# Mutating a minibinder against a Lokiarchaeota NUDIX protein

The target is a NUDIX domain-containing protein from Candidatus Lokiarchaeota archaeon.

Target sequence: MSKNRKERKFPRITIDSIVDLGDSIVLIKRLNPPFEGQWAIPGGFIELGERVEDAVIRETKEETGLDVRIKNIFNVYSDPNRDPRGHTITLVYICDNIGNADKNLKANTDAEEVRIFKKEEIQNLKLAFDHSKILNDYLNNIK

Starting binder sequence: SLSVDFNMSQENIKAVADGLQRIIDLIKDPANDPEEVLTDIEDKMDAILADPDAPRPDVQRAVILRAIAQGLLQLVIEARQ

Backbone model:
Amino acid sequence: MSKNRKERKFPRITIDSIVDLGDSIVLIKRLNPPFEGQWAIPGGFIELGERVEDAVIRETKEETGLDVRIKNIFNVYSDPNRDPRGHTITLVYICDNIGNADKNLKANTDAEEVRIFKKEEIQNLKLAFDHSKILNDYLNNIK
Amino acid sequence: SLSVDFNMSQENIKAVADGLQRIIDLIKDPANDPEEVLTDIEDKMDAILADPDAPRPDVQRAVILRAIAQGLLQLVIEARQ
């Protein structure tokens, strides 16, 4: 009996972290395909054996330099075609920054890789994946 | 083609996240066989999906949690290589 190690029949799981600073949101600029050079919500794949909340905090720290506290889950996005790498289900969390975002952000990235955007700027951004839909859903929800 | 999971209530969304965390806790416990745990979860979700009288929120959660269990099972198998 042969196991098909290369076959990807089932979805992968990611998290995405909306770091809400009140009047603004933190986004990252993707360095690699797919969507290289486009803005995205910080996030990534859950590692095997990792708690979901730990993945949110870990990925946010890795990509933005920010320590965050989870406020609540916002939504789950599961369209099989939302990720060109393959079927990916994402859990989207709302996070509060711990400490000073302006100071900490500069310590971990250059200006081209992580940025704070005013919420009114979001509608004019073309974002990676389905992240325009996610952020529009979020911003319409908190009005 | 649309496979969007509908507008889920906040309670239902939280239940999906809680379900994933419980699954992770079960497969991390060295007393458990992760393949057996994930197969059992998949079977339970299949039973819900096969029930024509299942409430819509239960069906929504089962679709997502079944897919999660299948994905985690694939990761478990790959990690053993």

All structures and binding effects described here are computed predictions, not experimental observations.

## 1. D5E

D5E lengthened an acidic side chain in the binder's N-terminal loop. The starting design had no reliable placement on the target, so D5 had no known partners.

The variant ranked about the same and was not kept. E5 formed a hydrogen bond to target S78, which brought no evident benefit.

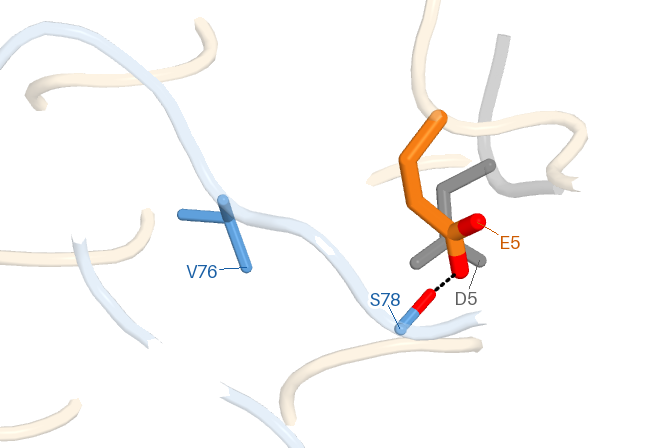
D5E near target V76 and S78, with the old side chain in gray, the new one in orange and target residues in blue. The close-ups each come from a single predicted structure, whose polar contacts are dashed; the discussion ignores those that don't recur across predictions.

## 2. A17T

A17T put a branched, polar residue in helix 1 of the starting design, where the alanine's contacts were likewise unknown.

The predicted effect was negative. The variant could not be placed reliably either, leaving no contacts to explain the result.

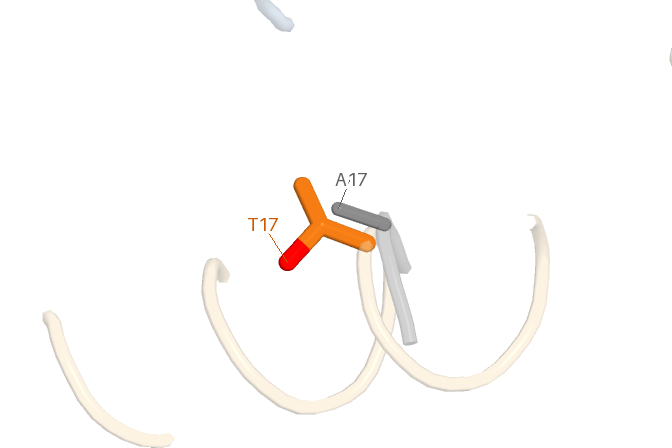
A17T with the old binder laid onto the new pose and no target residue close enough to draw.

## 3. A79E

A79E added a negative charge late in helix 3, replacing another alanine with no assignable partners.

This variant ranked higher and became the working design. E79 made no lasting contact with the target, so any benefit was probably indirect.

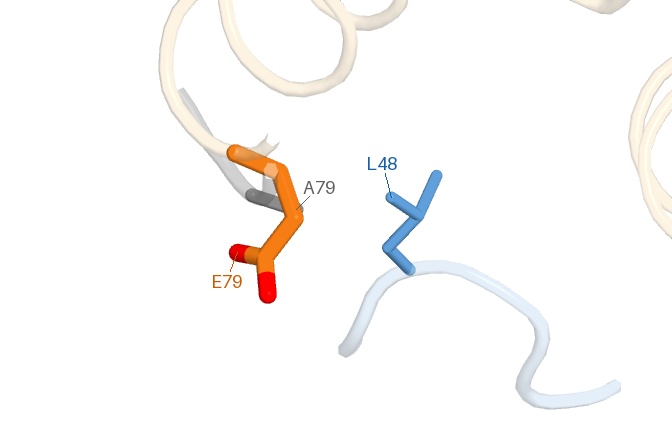
A79E shown with target L48.

## 4. V4A

V4A trimmed an N-terminal loop residue that only grazed target S78.

The mutation was predicted to be harmless but no improvement, so valine stayed. The backbone of A4 hydrogen-bonded to target S78, and the valine side chain appeared dispensable.

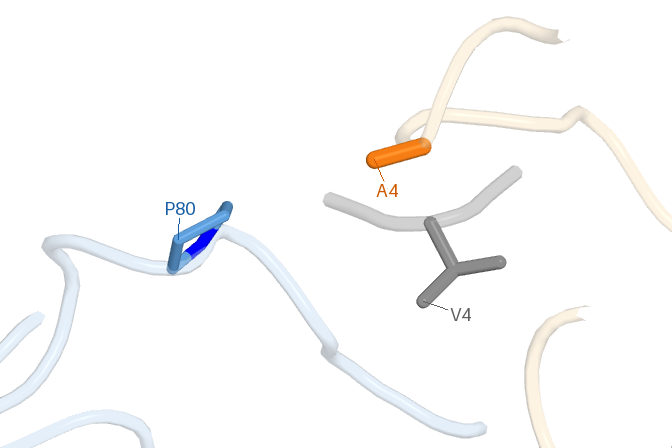
V4A near target P80, with the old binder laid onto the new pose.

## 5. L75I

In helix 3, L75 rested against target R12. L75I moved the side-chain branch closer to the backbone.

Predicted affinity fell, and the binding pose became uncertain. Isoleucine is as hydrophobic as leucine, so its shape or weaker helix preference was the likelier problem.

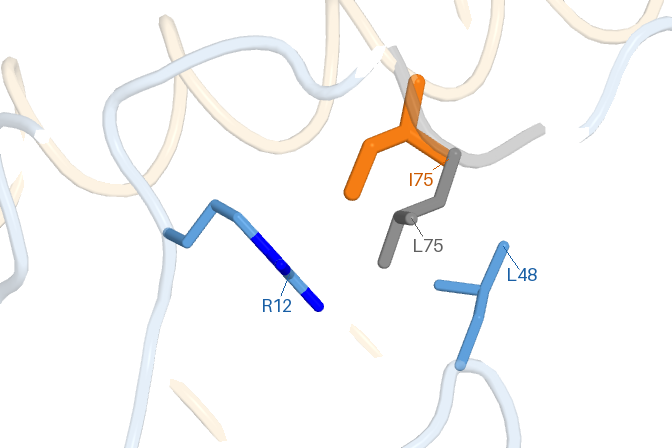
L75I beside target R12 and L48.

## 6. S1K and A67V

S1K placed a positive charge at the N-terminus, where serine had no consistent target contact. A67V enlarged a helix 3 residue lying against target P11.

The pair ranked far worse, with no dependable pose. Valine may have crowded target P11, but the mutations were not tested separately.

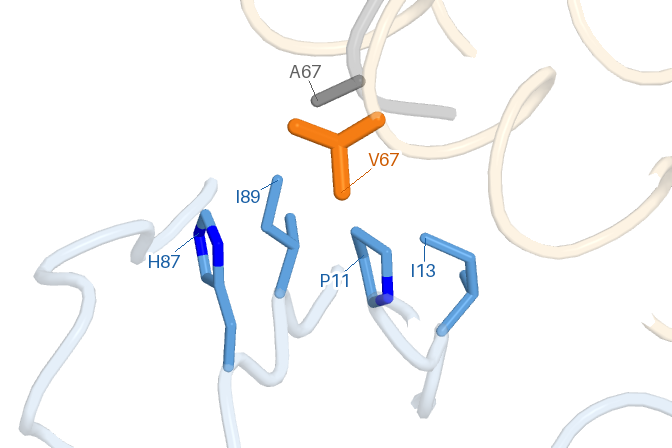
A67V among target P11, I13, H87 and I89.

## 7. I24P

I24P introduced proline into helix 1, where isoleucine sat against target loop residues G49 and E50.

The predicted effect was strongly negative, and the model could no longer place the binder with confidence. Proline lacks the amide hydrogen needed for helical hydrogen bonding, so it probably distorted the helix as well as removing the isoleucine's packing.

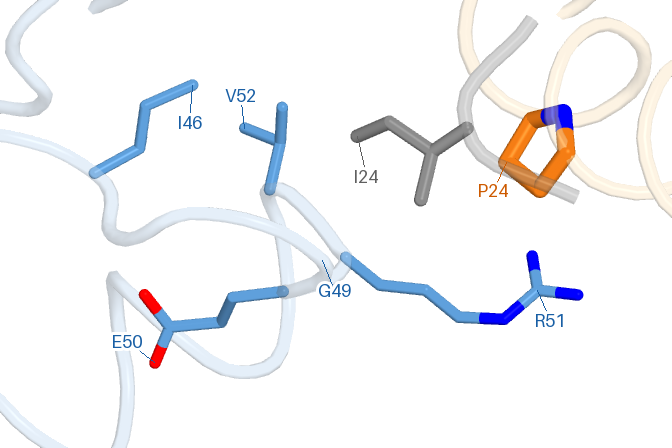
I24P facing target I46, G49, E50, R51 and V52.

## 8. I24H and L72Y

I24H put a polar ring in place of the contact with target G49 and E50. L72Y enlarged a helix 3 residue nestled against the target's I13.

This combination ranked much lower and had no trustworthy pose. Either ring could have fitted poorly where an aliphatic side chain had been, so the loss cannot be assigned to one.

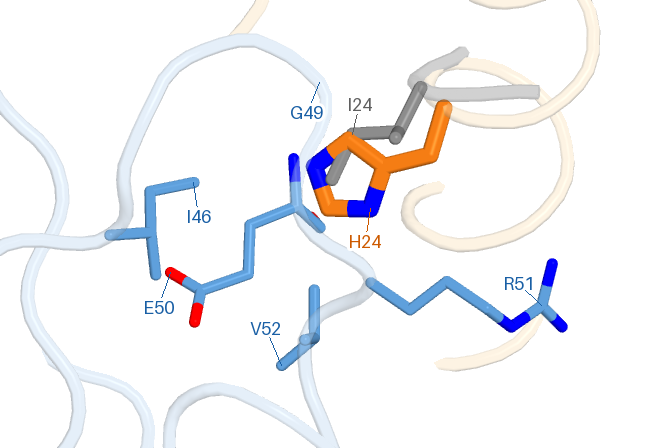
I24H near target I46, G49, E50, R51 and V52, with the variant laid onto the earlier design's pose.

## 9. V4N and L75M

V4N made the loop residue that brushed target S78 polar. L75M gave the helix 3 residue against target R12 an unbranched, flexible side chain.

Predicted affinity rose sharply, and both mutations entered the working design. M75 lay against target L48, N4 had no persistent partner, and binder A67 lost its contact with target P11. Methionine reaching a hydrophobic neighbor is a plausible explanation, and it would fit the poorer result with compact isoleucine, but neither mutation was isolated.

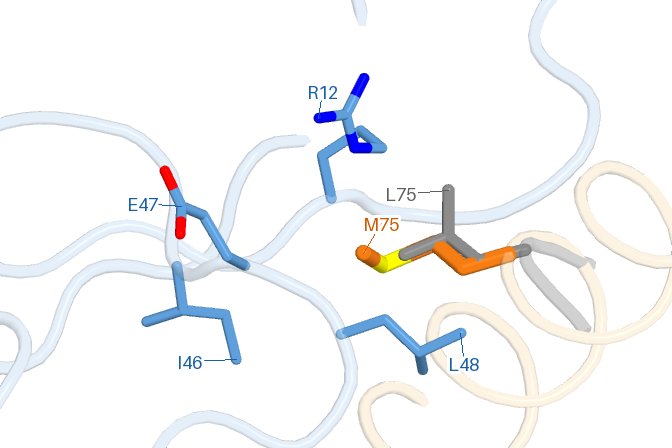
L75M with target R12, I46, E47 and L48.

## 10. I13M

The binder's I13, in helix 1, sat against target strand residues I73 and N75. I13M made it longer and unbranched.

The mutation was predicted to be very harmful, and the pose became unreliable. The site may have had too little room for the extra length.

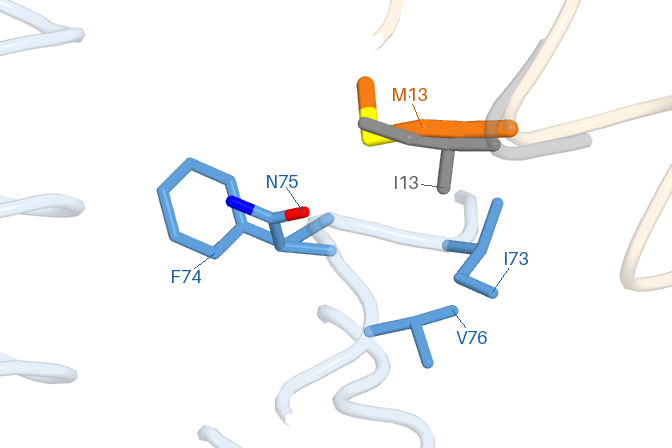
I13M at target I73, F74, N75 and V76, with the variant laid onto the earlier design's pose.

## 11. I13L

I13L kept the size of the binder residue touching target I73 and N75 but moved its branch outward.

The variant ranked far lower, again without a credible pose. Since leucine and isoleucine are isomers, this pointed to shape rather than hydrophobicity alone.

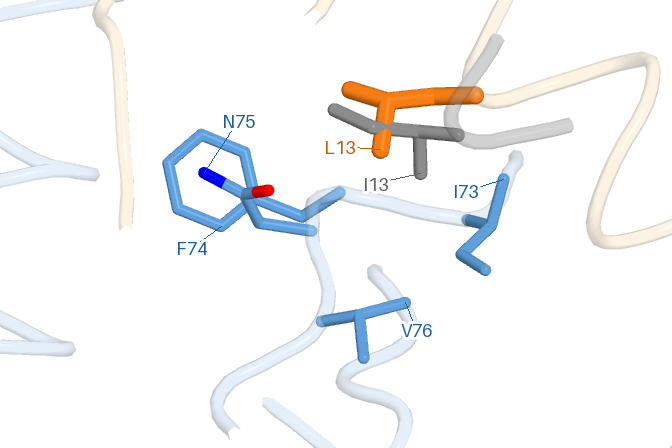
I13L beside target I73, F74, N75 and V76.

## 12. I13V

I13V shortened the same binder side chain, which faced target I73 and N75, by one carbon while retaining its branch at the beta carbon.

The predicted effect was positive, and valine joined the working design. V13 kept both partners, while binder V16 gained contact with target V76 and binder I24 lost contact with target G49. A compact, beta-branched residue may have let the helix settle better against the strand.

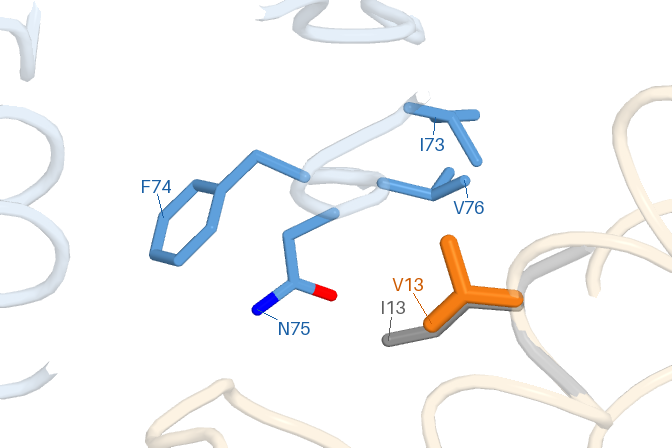
I13V against target I73, F74, N75 and V76.

## 13. N4V and A17V

N4V restored valine in the loop, where asparagine now skimmed target N75. A17V enlarged a helix 1 alanine lightly touching target I73, L91 and Y93.

Predicted affinity fell steeply. V4 had no stable contact, and V17 pressed against target I73. Binder Q21 gained packing with target V52 and a hydrogen bond to target E53, but binder V16 lost target V76. Extra bulk at position 17 may have shifted the helix, consistent with the earlier threonine result, although N4V could also have contributed.

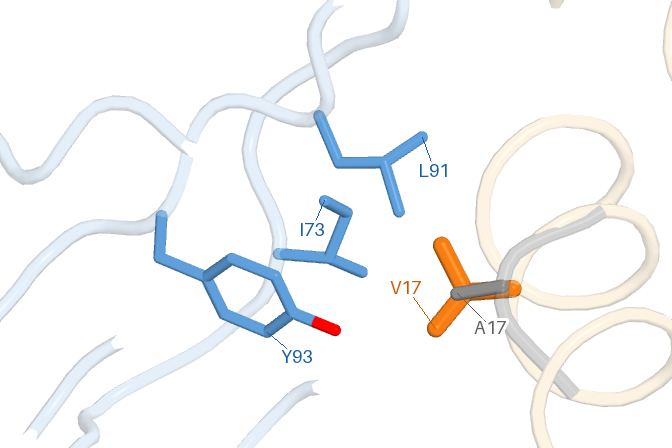
A17V facing target I73, L91 and Y93.

## 14. I23M

I23M changed a helix 1 residue that had no regular contact with the target.

The mutation was predicted to be helpful and was carried into the working design. M23 also stayed off the target, and binder K28 lost a hydrogen bond to the backbone of target G49. The contacts did not explain the gain, which may have arisen within the binder.

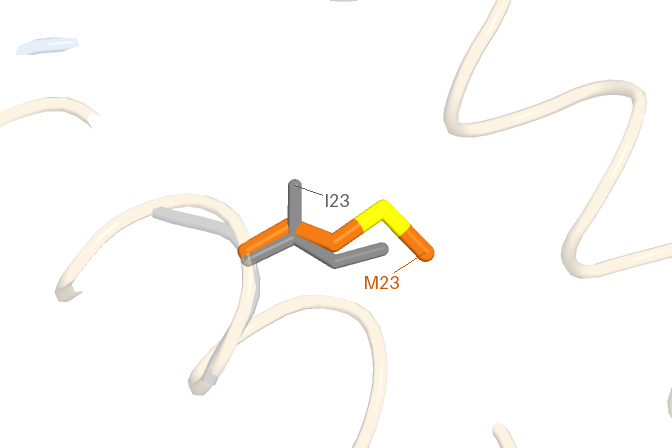
I23M, with no target residue close enough to draw.

## 15. K14N

K14N removed a positive charge from a helix 1 position just touching target I73.

The ranking was essentially unchanged, and lysine was retained. N14 made similarly faint contact, and binder D5 gained a hydrogen bond to the backbone of target D79. The charge seemed to matter little here.

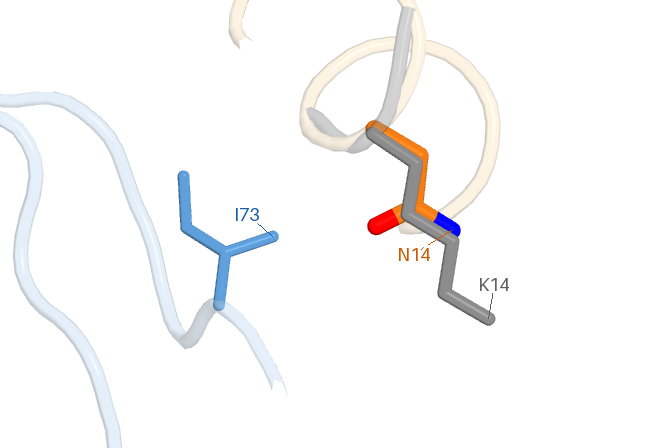
K14N next to target I73.

## 16. Q21M

In helix 1, Q21 lay along target R51 and hydrogen-bonded to the backbone of target V52. Q21M substituted a nonpolar side chain of similar length.

The variant ranked worse. M21 touched target V52 and E53, but methionine cannot reproduce the amide's hydrogen bond, and the new packing apparently did not compensate.

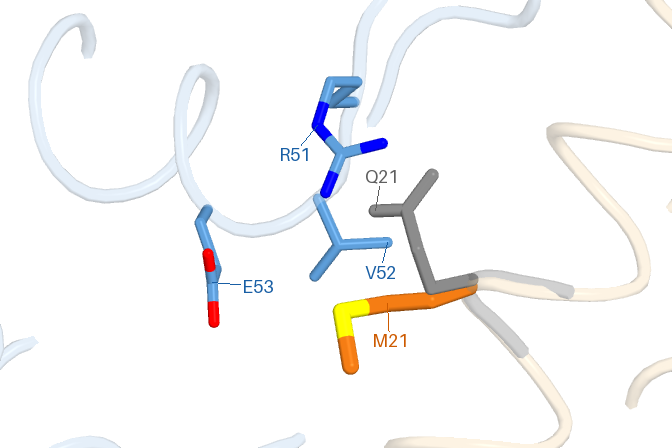
Q21M beside target R51, V52 and E53.

## 17. V13W

V13W placed a large aromatic ring where the binder's valine met target I73 and N75.

The predicted effect was severely negative, and no convincing pose remained. Tryptophan probably could not fit, in keeping with the apparent preference for a compact side chain here.

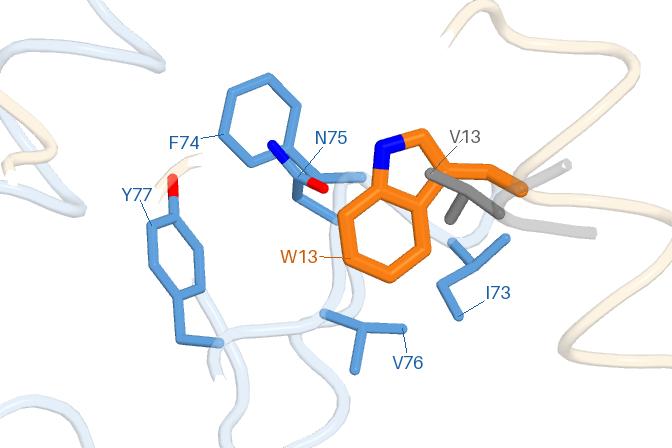
V13W at target I73, F74, N75, V76 and Y77, with the variant laid onto the earlier design's pose.

## What the target wants from a binder

The best design carried V4N, I13V, I23M, L75M and A79E. It ranked far higher than the start and had a confidently predicted interface.

Final binder sequence: SLSNDFNMSQENVKAVADGLQRMIDLIKDPANDPEEVLTDIEDKMDAILADPDAPRPDVQRAVILRAIAQGLLQMVIEERQ

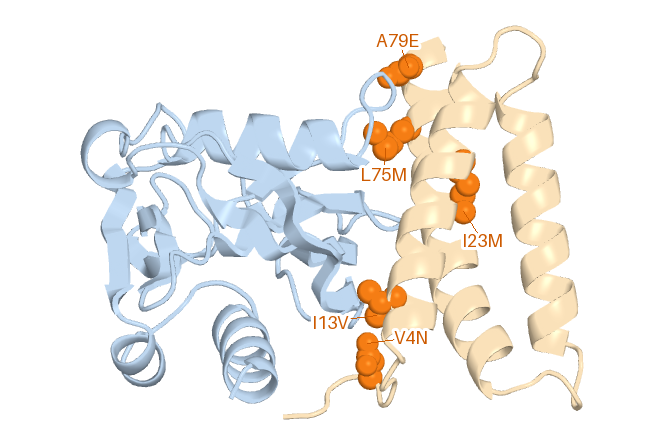
The final complex, with the target in pale blue, the binder in pale orange and side chains that differ from the start as orange spheres.

The predictions favored a largely hydrophobic interface carried by two helices. In helix 1, binder V13 met target I73 and N75, V16 met target V76, L20 met target V52 and L91, and K28 met target G49. Binder Q10 and Q21 hydrogen-bonded to the backbones of target I73 and V52, respectively, with Q21 also lying along target R51. In helix 3, binder I64 met target V76, I68 and L72 met target I13, Q70 and Q74 met target F10, and M75 met target L48. Many of these binder positions were never varied, so their best side chains remain unknown.

The clearest predicted preference was for a small, beta-branched residue at binder position 13, with valine ahead of isoleucine and both far ahead of leucine, methionine and tryptophan. The predictions also favored alanine at 17, a hydrogen-bonding glutamine at 21 and methionine at 75, though the last was tested only alongside V4N. M23 and E79 helped without steady target contacts, while the single mutations at 4, 5 and 14 made little difference.

The predictions argued against proline at binder position 24 and isoleucine at 75. Added bulk at 67 and rings at 24 or 72 also looked unfavorable, but that evidence came only from paired mutations.